# Antibody Fv edits against a Lapidilactobacillus NUDIX hydrolase

The target is a NUDIX hydrolase from Lapidilactobacillus: MNDFKETVVNDELIYQGHILDVHQQTVTLPNGKSAYRDIIKHHGAVAVLALLDQDHAFFVRQWRAPLNHETVEIPAGKIDPNETDPLAVAKRELNEEIGYAADSWRLLSRFYSSPGFATEKMHLYLATDLHELPQKRSLDPDEFLEVKVLTLKQIQTLLQQSDFIDAKTLLAVKYWEQLSDKEDQHEA

The starting Fv, numbered sequentially along each chain: VH: QVQLVQSGGEVKKPGASVKVSCKASGYNFTIRFVSWVRQAPGQGLEWMGWILNSPDNAKYAQKVQGRVSMTIDTHTSTANMELRSLRSDDTAVYYCAKRVYDEETKEPGPGLNVWGQGTTVTVSS VL: DVVMTQSPLSLPVTLGQPASISCRSSQSLLFVNGSNRLSWFQQRPGQSPRRLIYKASNRASGVPDRFSGSGSGTDFTLKISRVEAEDVGVYYCMQYLQLPITFGGGTKVEIK

Modelled complex:
């Protein structure tokens, strides 16, 4: 089989939610047969590994309704439909969630969080050279979070002990480990 | 222009406690992150610790770990450092310091670019 | 802990002549973003420290251009191209790569 492409023959909006839309597509498979595809359309998100120094980073503690539980995560936020610059969104979200800005930004990775049924694309940034802003931008009225500063060892321990591990945070911590290993291995 | 104004000097006996305050003045600026540095007479600078937002995010130098507590009151823009079980080698000038970003010049980099005037703490029997 | 070693401890200088202060760290100060986490401070008699240089080589706002910083990794230098009377004081290097934040022992600059 040289082409796995499915041809969309119908695309129907089933549910329009507050933050996502659910579509059902009818597709023609490579073998000519029909199938349904349930698709969650989402405009994507940004996430920020914000390093205060070699061994300290910013995290947020918040309630996650789908999990009915708290999590500890890196700062993150959704991209609005009319926003076309993920870096600008990441800068805004860092300010809104922790009250900081950064002078140095690097894209670490882009990835789809659940490509089997959702279009959410994550943009993970490294932010360094952090500085406090005079006034923190307002959170949305329904958002409540607590800022935490954790060491690499502290977050590694939390991830080992928790059943409520967020994928973007796990990935960010693995990048942080890798960045730390490169500096240690320079002499070894 | 942000200025950090510290509480006045104090004379204490060994075993007592001292609380040094540090208030931001100038524009409507909220203190959320402060470092504390001390300098014994004729000696160099020694970092004591920092606090971001709350005691849960405080980090202390090992030499003072267990004897120091740092707090920030964002409503009053005041940072406080309490050093307990004072010893004669705690005699020093105590500074608060922080990084203030200039949005117009975009001057970069973490560092201690704004310092309080210093608070002299003398510990003698 | 990162040990910061300054030399010389005392530096008498003739007015108008250059001065050079060395700072060495016990480990590299290079951060993941490629910057060196080293600052230089000036403390005039009876005053609080004033930041002169950040990231090893960047002059802070309002600092005269006779001050310059150089170096990378473990070896750093502060230079004053022509010493003026107002430059009397103690100069400190500081690393902020990791906790605890540590300072060099200081270099006292005096006019001969």
């Amino acid at each position: 089989m040289n082409d796995f492409k499915e041809t969309v023959v119908n695309d129907e909006l089933i549910y329009q939610g507050h933050i996502l839309d659910v579509h059902q597509q009818t597709v023609t498979l490579p073998n000519g047969k029909s199938a349904y595809r349930d698709i969650i359309k989402h405009h994507g998100a940004v996430a920020v590994l914000a390093l205060l120094d070699q061994d300290h980073a910013f995290f947020v503690r918040q309630w996650r309704a789908p999990l009915n539980h708290e999590t500890v995560e890196i700062p993150a936020g959704k991209i609005d439909p009319n926003e076309t610059d993920p870096l600008a969104v990441a800068k805004r979200e860092l300010n809104e969630e922790i009250g900081y800005a950064a002078d140095s930004w690097r894209l670490l990775s882009r990835f789809y969080s659940s490509p089997g049924f959702a279009t959410e694309k994550m943009h993970l940034y490294l932010a360094t050279d952090l500085h406090e802003l005079p006034q923190k931008r307002s959170l949305d009225p329904d958002e409540f979070l607590e800022v935490k500063v954790l060491t690499l060892k502290q977050i590694q321990t939390l991830l080992q002990q928790s059943d409520f591990i967020d994928a973007k945070t796990l990935l960010a911590v693995k990048y942080w480990e890798q960045l730390s290993d490169k500096e240690d291995q320079h002499e070894a | 222009q942000v200025q950090l104004v510290q509480s006045g000097g104090e004379v204490k006996k060994p075993g007592a406690s001292v609380k040094v305050s540090c208030k931001a003045s100038g524009y409507n600026f909220t203190i959320r992150f402060v470092s504390w540095v001390r300098q014994a007479p004729g000696q160099g600078l020694e970092w004591m610790g920092w606090i971001l937002n709350s005691p849960d995010n405080a980090k202390y130098a090992q030499k003072v770990q267990g004897r120091v507590s740092m707090t920030i009151d964002t409503h009053t823009s005041t940072a406080n450092m309490e050093l307990r079980s004072l010893r004669s080698d705690d005699t020093a000038v105590y500074y608060c310091a922080k990084r203030v970003y200039d949005e117009e010049t975009k001057e970069p980099g973490p560092g201690l670019n704004v310092w309080g005037q210093g608070t002299t703490v003398t510990v003698s029997s | 802990d990162v040990v910061m070693t300054q030399s010389p401890l005392s530096l008498p200088v003739t007015l108008g002549q250059p001065a050079s202060i060395s700072c060495r760290s016990s480990q590299s100060l290079l951060f993941v973003n490629g910057s060196n986490r080293l600052s230089w401070f000036q403390q005039r008699p009876g005053q609080s420290p004033r930041r002169l240089i950040y990231k090893a080589s960047n002059r802070a706002s309002g600092v005269p251009d006779r001050f310059s910083g150089s170096g990378s990794g473990t070896d750093f230098t502060l230079k004053i191209s022509r010493v003026e009377a107002e430059d009397v004081g103690v100069y400190y290097c500081m690393q902020y790569l990791q906790l605890p934040i540590t300072f060099g022992g200081g270099t006292k600059v005096e006019i001969k």

Nothing here is measured: all structures and effects on binding are model predictions.

## CDR-H2 and CDR-L1

Step 1 makes heavy-chain L52R and N57T. The leucine packs against target F58, Y100 and V149, and the asparagine hydrogen-bonds to the backbone of target V147 and V149. The variant looks like a far worse binder than the parent sequence in the prediction, and is dropped. It cannot be placed reliably. Arginine may bring an unpaired charge into a hydrophobic patch, or the shorter threonine may miss the backbone.

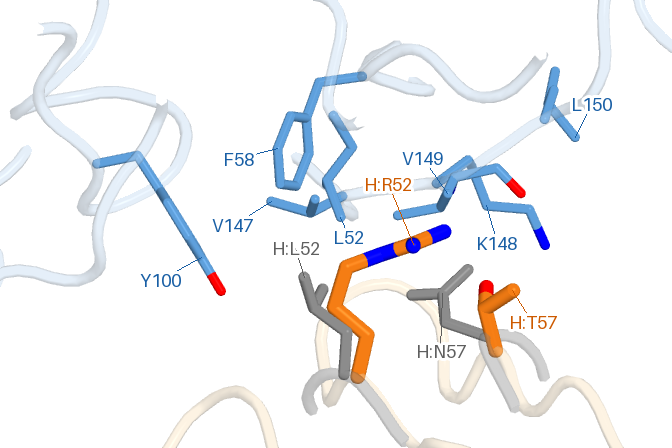
Heavy-chain L52R and N57T are overlaid on the earlier pose near target F58, Y100, V147 and V149, with old side chains gray, new ones orange and target residues blue. Dashes in these pictures mark polar contacts in a single prediction; only those that persist from model to model count as bonds in the text.

Step 2 combines heavy-chain D56F with light-chain V32L. The aspartate lies near the like charge of target E146; the valine touches target L179 and E183 and makes a backbone hydrogen bond to E183. The binder bearing these edits is predicted to stick far worse than the parent sequence, which stays. No dependable pose emerges. Any relief of charge repulsion is apparently outweighed, perhaps by a poor fit of either larger side chain.

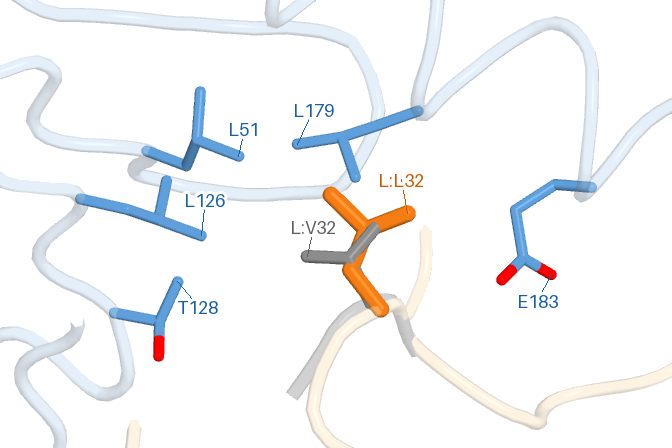
Light-chain V32L is shown with target L51, L179 and E183.

Step 3 pairs heavy-chain Y101L with light-chain F31Y. The tyrosine rests on target H131, and the phenylalanine on target L51, D53, Q54 and T128. On this prediction, the pair would make binding far weaker, and it is discarded. The pose is uncertain, so neither the lost ring at 101 nor the added hydroxyl at 31 can be singled out.

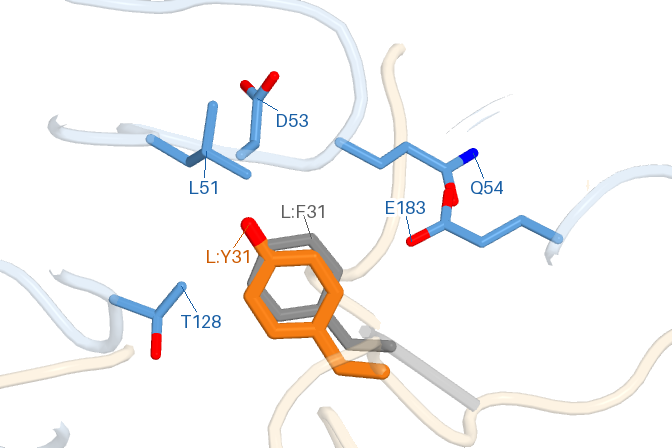
Light-chain F31Y is shown with target L51, D53, Q54 and T128.

## CDR-H3 and the CDR-L1 valine

Step 4 makes heavy-chain R99H and G109R. The arginine only grazes target H131, and the glycine has no consistent contact. The modelled variant looks like neither a better nor a worse binder than the parent sequence, and is not adopted. Heavy-chain H99 makes no lasting contact, while R109 packs against target L52 and Y100 and forms a backbone hydrogen bond with target L130. Heavy-chain Y101 and K106 reach target D103, but hydrogen bonds from heavy-chain R32 to target G99 and light-chain V32 to target E183 disappear. Gains and losses may cancel.

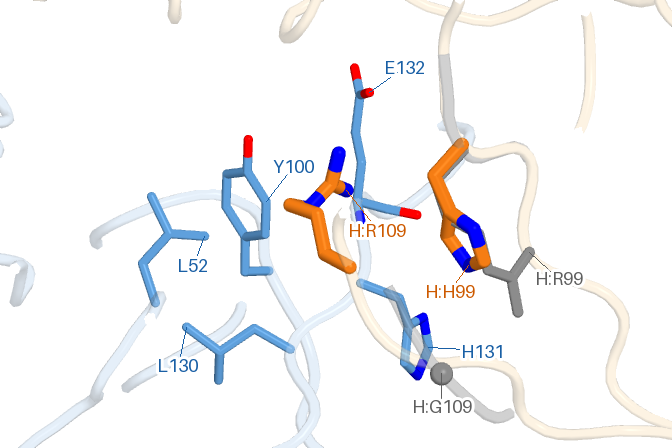
Heavy-chain G109R and R99H are shown near target L52, Y100, L130 and H131, with the old binder overlaid on the new pose.

Step 5 combines heavy-chain G109K, at the same non-contacting glycine, with light-chain V32E, at the valine touching target L179 and E183. This binder is expected to stick worse than the parent sequence, and is set aside. Its placement is unreliable. Since a long cation at 109 is tolerated in step 4, the glutamate is the likelier cause: it would put a charge against target L179 and beside acidic E183.

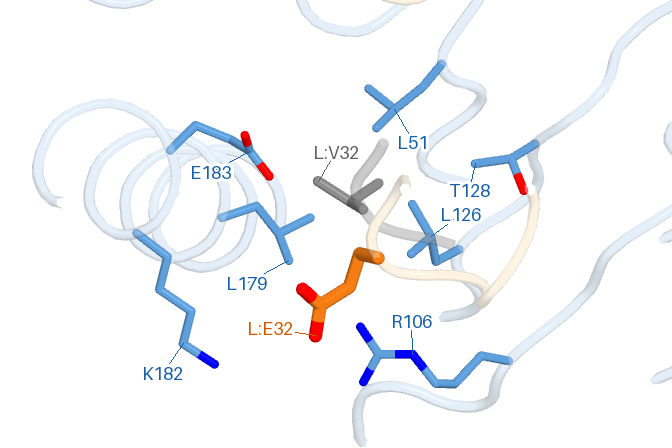
Light-chain V32E is shown with target L179, K182 and E183.

## The target's F58 and L51 patches

Step 6 makes heavy-chain L52F and S54T. The leucine contacts target F58, Y100 and V149; the serine has no regular partner. On this prediction, the edits would make binding stronger, and the variant becomes the parent sequence. Heavy-chain F52 packs against target F58, V147 and V149, while T54 stays out of contact. Heavy-chain D56 gains a salt bridge with target K148, and light-chain K55 packs against target D129. A broad nonpolar ring plausibly covers this hydrophobic patch better, though its effect is not isolated.

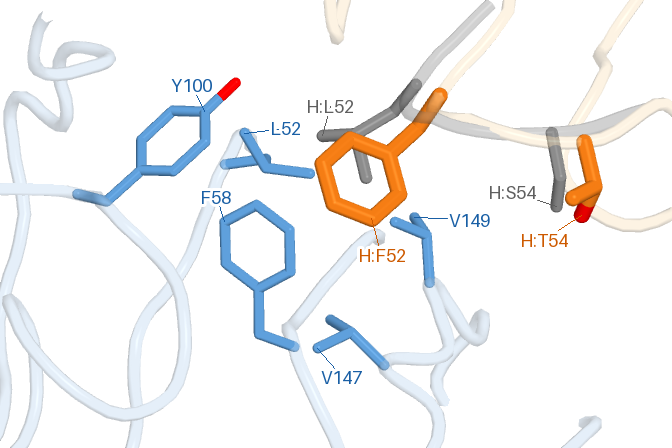
Heavy-chain L52F and S54T are shown with target F58, Y100, V147 and V149.

Step 7 pairs heavy-chain R32H with light-chain F31Y. The arginine now hydrogen-bonds to the backbone of target I98 and, through its own backbone, to target E132; the phenylalanine retains its original contacts. The variant looks like a far worse binder in the model, and the parent sequence stands. Heavy-chain H32 merely brushes target E132, probably lacking arginine's reach. Light-chain Y31 keeps target D53, Q54 and T128 but loses L51.

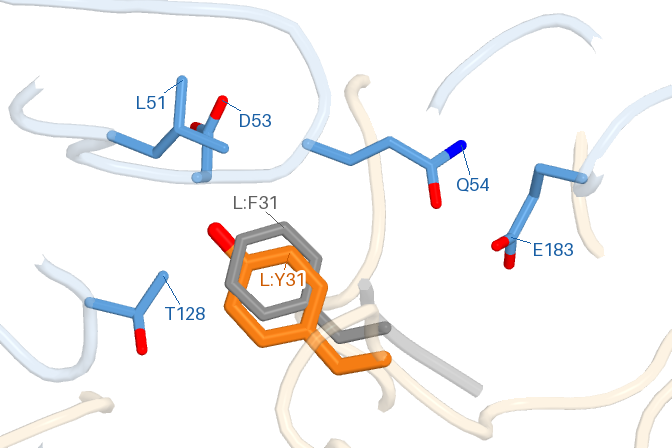
Light-chain F31Y is shown beside target L51, D53, Q54 and T128.

Step 8 makes heavy-chain F52Y and N57E. The phenylalanine covers target F58, V147 and V149, and the asparagine bonds to the V149 backbone. The binder bearing them is predicted to stick far worse than the parent sequence, and is dropped. Heavy-chain Y52 loses target V147, and E57 hardly reaches V149. The heavy-chain D56 salt bridge and R32 bond to target I98 also go. The hydroxyl may suit the patch poorly, and glutamate cannot donate a hydrogen bond as asparagine can.

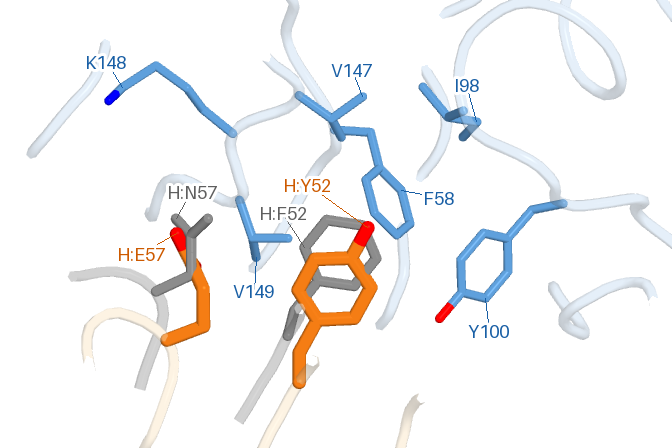
Heavy-chain F52Y and N57E are shown with target F58, V147, K148 and V149.

Step 9 makes light-chain S28D and F31Y. The serine skims target H186, and the phenylalanine sits against target L51, D53, Q54 and T128. On this prediction, binding would be weaker, so the parent sequence stays. Light-chain D28 has no stable contact, and Y31 again loses target L51. Every variant containing F31Y fares worse, suggesting that the hydroxyl is unwelcome here, although the edit never appears alone.

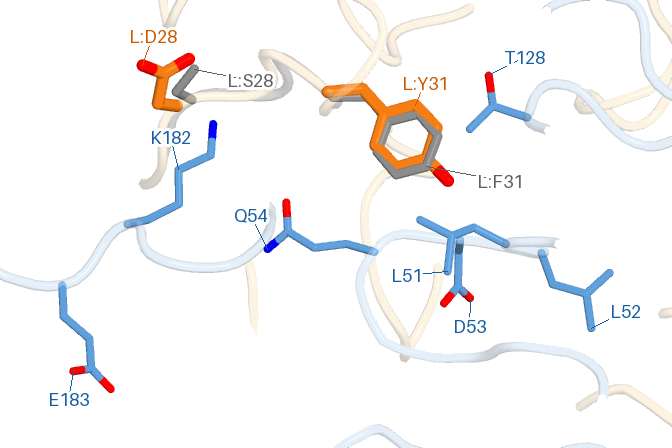
Light-chain F31Y and S28D are shown with target L51, D53, Q54 and E183.

## The target's D129–P134 stretch and Q54

Step 10 combines heavy-chain P110Y with light-chain R37Q. The proline makes no persistent contact; the arginine forms a salt bridge with target D129. The variant looks like a better binder than the parent sequence in the prediction, and replaces it. Heavy-chain Y110 hydrogen-bonds to target D103 and packs against D103, D129 and H131, whereas light-chain Q37 scarcely touches D129. The tyrosine's new contacts probably outweigh the lost salt bridge and the loss of contacts from heavy-chain R32 to target E132 and light-chain V32 to target L179.

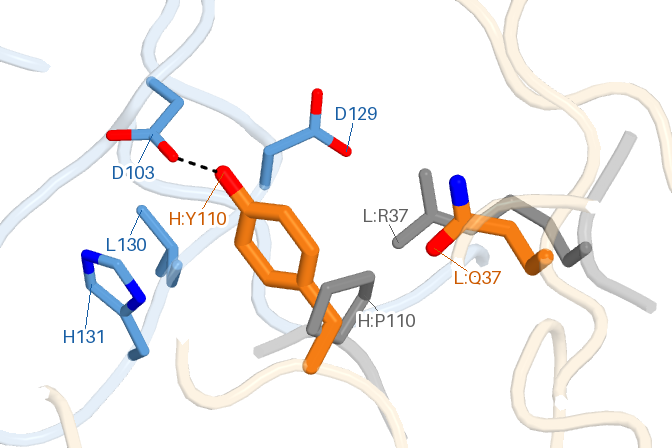
Heavy-chain P110Y and light-chain R37Q are shown with target D103, D129 and H131.

Step 11 pairs heavy-chain E103P with light-chain G34H. The glutamate lies against target P134, and the glycine has no steady partner. This binder is expected to stick better than the parent sequence, and both edits carry forward. Heavy-chain P103 keeps the P134 contact, and light-chain H34 adds none. Heavy-chain R99 gains target L52, and light-chain V32 regains target L179. Proline may stiffen CDR-H3 and offer a less polar surface, but the contacts do not establish the cause.

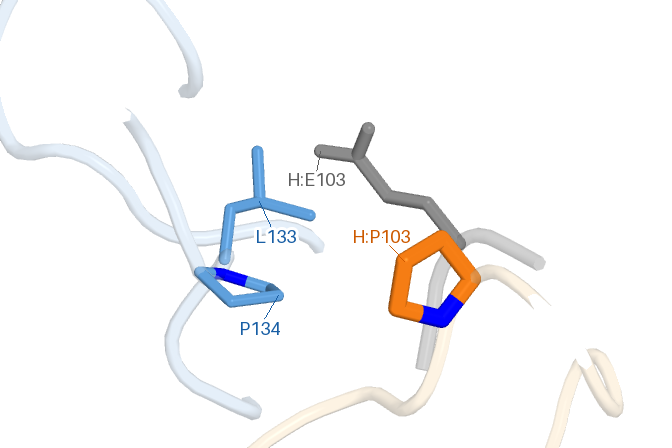
Heavy-chain E103P is shown with target L133 and P134.

Step 12 makes heavy-chain P108N and light-chain L97N. The proline lightly touches target D103 and H131; the leucine packs against target Q54 and shares a backbone hydrogen bond with it. On this prediction, the pair would weaken binding, and it is not kept. Heavy-chain N108 remains marginal, and light-chain N97 retains the bond without the packing. Heavy-chain G109 and Y110 lose contacts with target H131. Either the lost leucine surface or a looser CDR-H3 could be responsible.

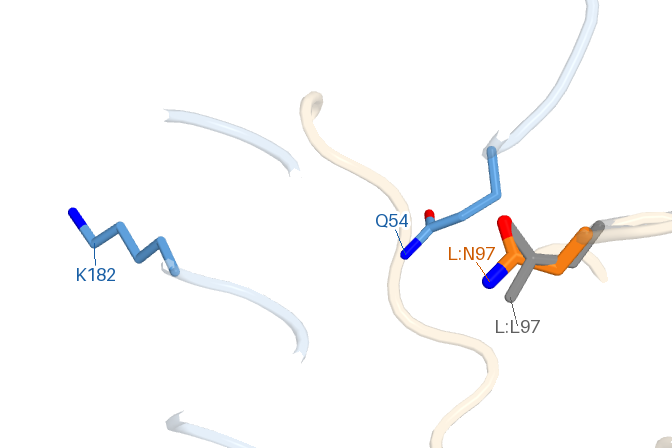
Light-chain L97N is shown with target Q54 and K182.

Step 13 combines heavy-chain Y101D with light-chain N33G. The tyrosine packs against target H131 and L133 and bonds backbone to backbone with E132; the asparagine hydrogen-bonds to target T128 and D129. The modelled variant looks about as good a binder as the parent sequence, which is retained. Heavy-chain D101 loses target L133 but keeps its other contacts and adds a hydrogen bond to H131. Light-chain G33 loses its contacts. New ones, from light-chain V32 to target T128 and heavy-chain Y110 to the target D129 backbone, may compensate.

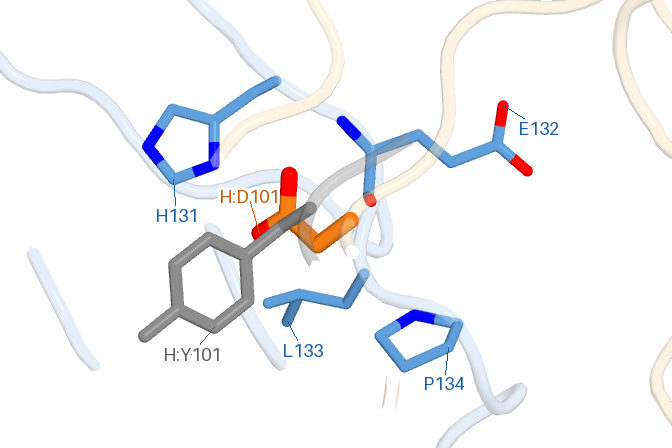
Heavy-chain Y101D is shown with target H131, E132 and L133.

Step 14 makes heavy-chain T30E and light-chain P100S. The threonine grazes target E132, Q135 and R137, and the proline has no consistent contact. The binder bearing them is predicted to stick better, and becomes the parent sequence. Heavy-chain E30 only brushes target E132, and light-chain S100 stays out of contact. Heavy-chain Y27 now hydrogen-bonds to target E132 and packs against E132 and P134, while heavy-chain F33, W50 and R99 leave target L52. The benefit seems indirect, perhaps from a shift in CDR-H1.

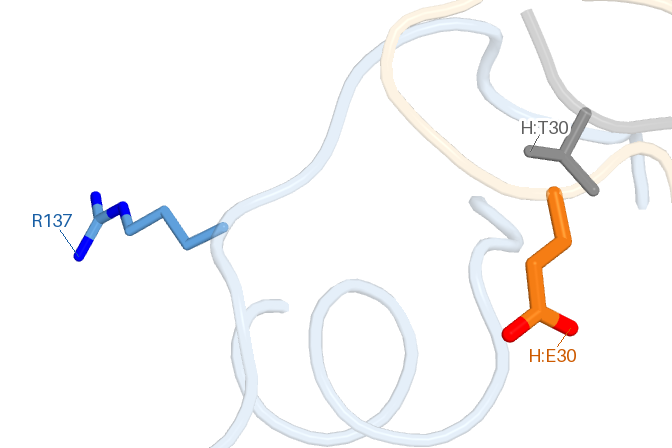
Heavy-chain T30E is shown with target R137.

Step 15 pairs heavy-chain Y101N with light-chain L97F. The tyrosine contacts target H131, E132 and L133, and the leucine target Q54. On this prediction, the edits would make binding weaker, and the parent sequence stays. Heavy-chain N101 hydrogen-bonds to target H131 but loses L133 and the E132 backbone bond. Light-chain F97 touches target Q54 without its backbone bond, and heavy-chain Y27 loses target E132. Aspartate at 101 preserves the E132 bond in step 13, so the lost backbone bonds may matter more than the missing ring.

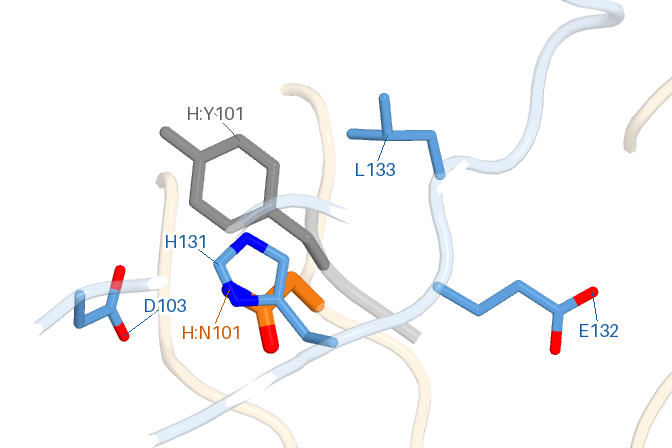
Heavy-chain Y101N is shown with target D103, H131, E132 and L133.

## The whole interface

The best design comes from step 14 and carries heavy-chain T30E, L52F, S54T, E103P and P110Y with light-chain G34H, R37Q and P100S. It is predicted to bind far better than the start, with a confidently modelled interface.

Its sequence is: VH: QVQLVQSGGEVKKPGASVKVSCKASGYNFEIRFVSWVRQAPGQGLEWMGWIFNTPDNAKYAQKVQGRVSMTIDTHTSTANMELRSLRSDDTAVYYCAKRVYDPETKEPGYGLNVWGQGTTVTVSS VL: DVVMTQSPLSLPVTLGQPASISCRSSQSLLFVNHSNQLSWFQQRPGQSPRRLIYKASNRASGVPDRFSGSGSGTDFTLKISRVEAEDVGVYYCMQYLQLSITFGGGTKVEIK

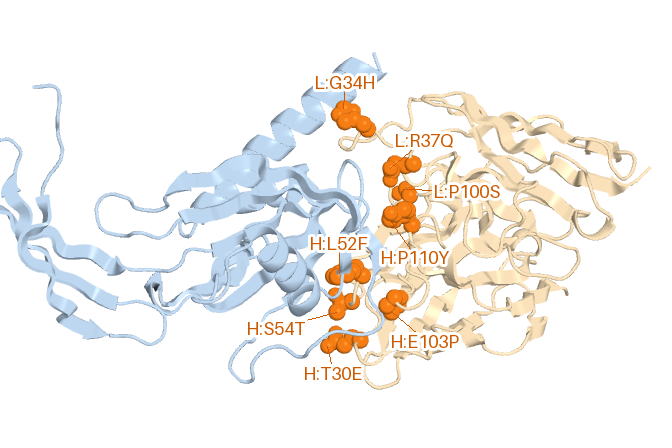
The final complex shows the target in pale blue, the binder in pale orange and side chains that differ from the start as orange spheres.

Because all edits come in pairs, individual preferences are inferences. On the target's F58, V147 and V149 patch, the predictions favor phenylalanine at heavy-chain 52, with the hydrogen-bonding amide of heavy-chain N57 alongside. Around target D103 and D129–P134, they favor tyrosine at heavy-chain 110, proline at 103, and preserved hydrogen bonds to target E132 from heavy-chain Y27 and the backbone at 101. Heavy-chain 32 appears to need a long donor such as arginine to reach target I98.

In the light chain, they favor phenylalanine at 31 against target L51, compact valine at 32 against target L179 and E183, and leucine at 97 for both packing and backbone bonding with target Q54. The light-chain R37 salt bridge and N33 hydrogen bonds seem dispensable when other contacts compensate. The predictions argue against hydroxyls on the rings at heavy-chain 52 and light-chain 31, charge at heavy-chain 52, extra bulk or negative charge at light-chain 32, and replacing heavy-chain R32 or N57 with residues that cannot keep their bonds to the target backbone.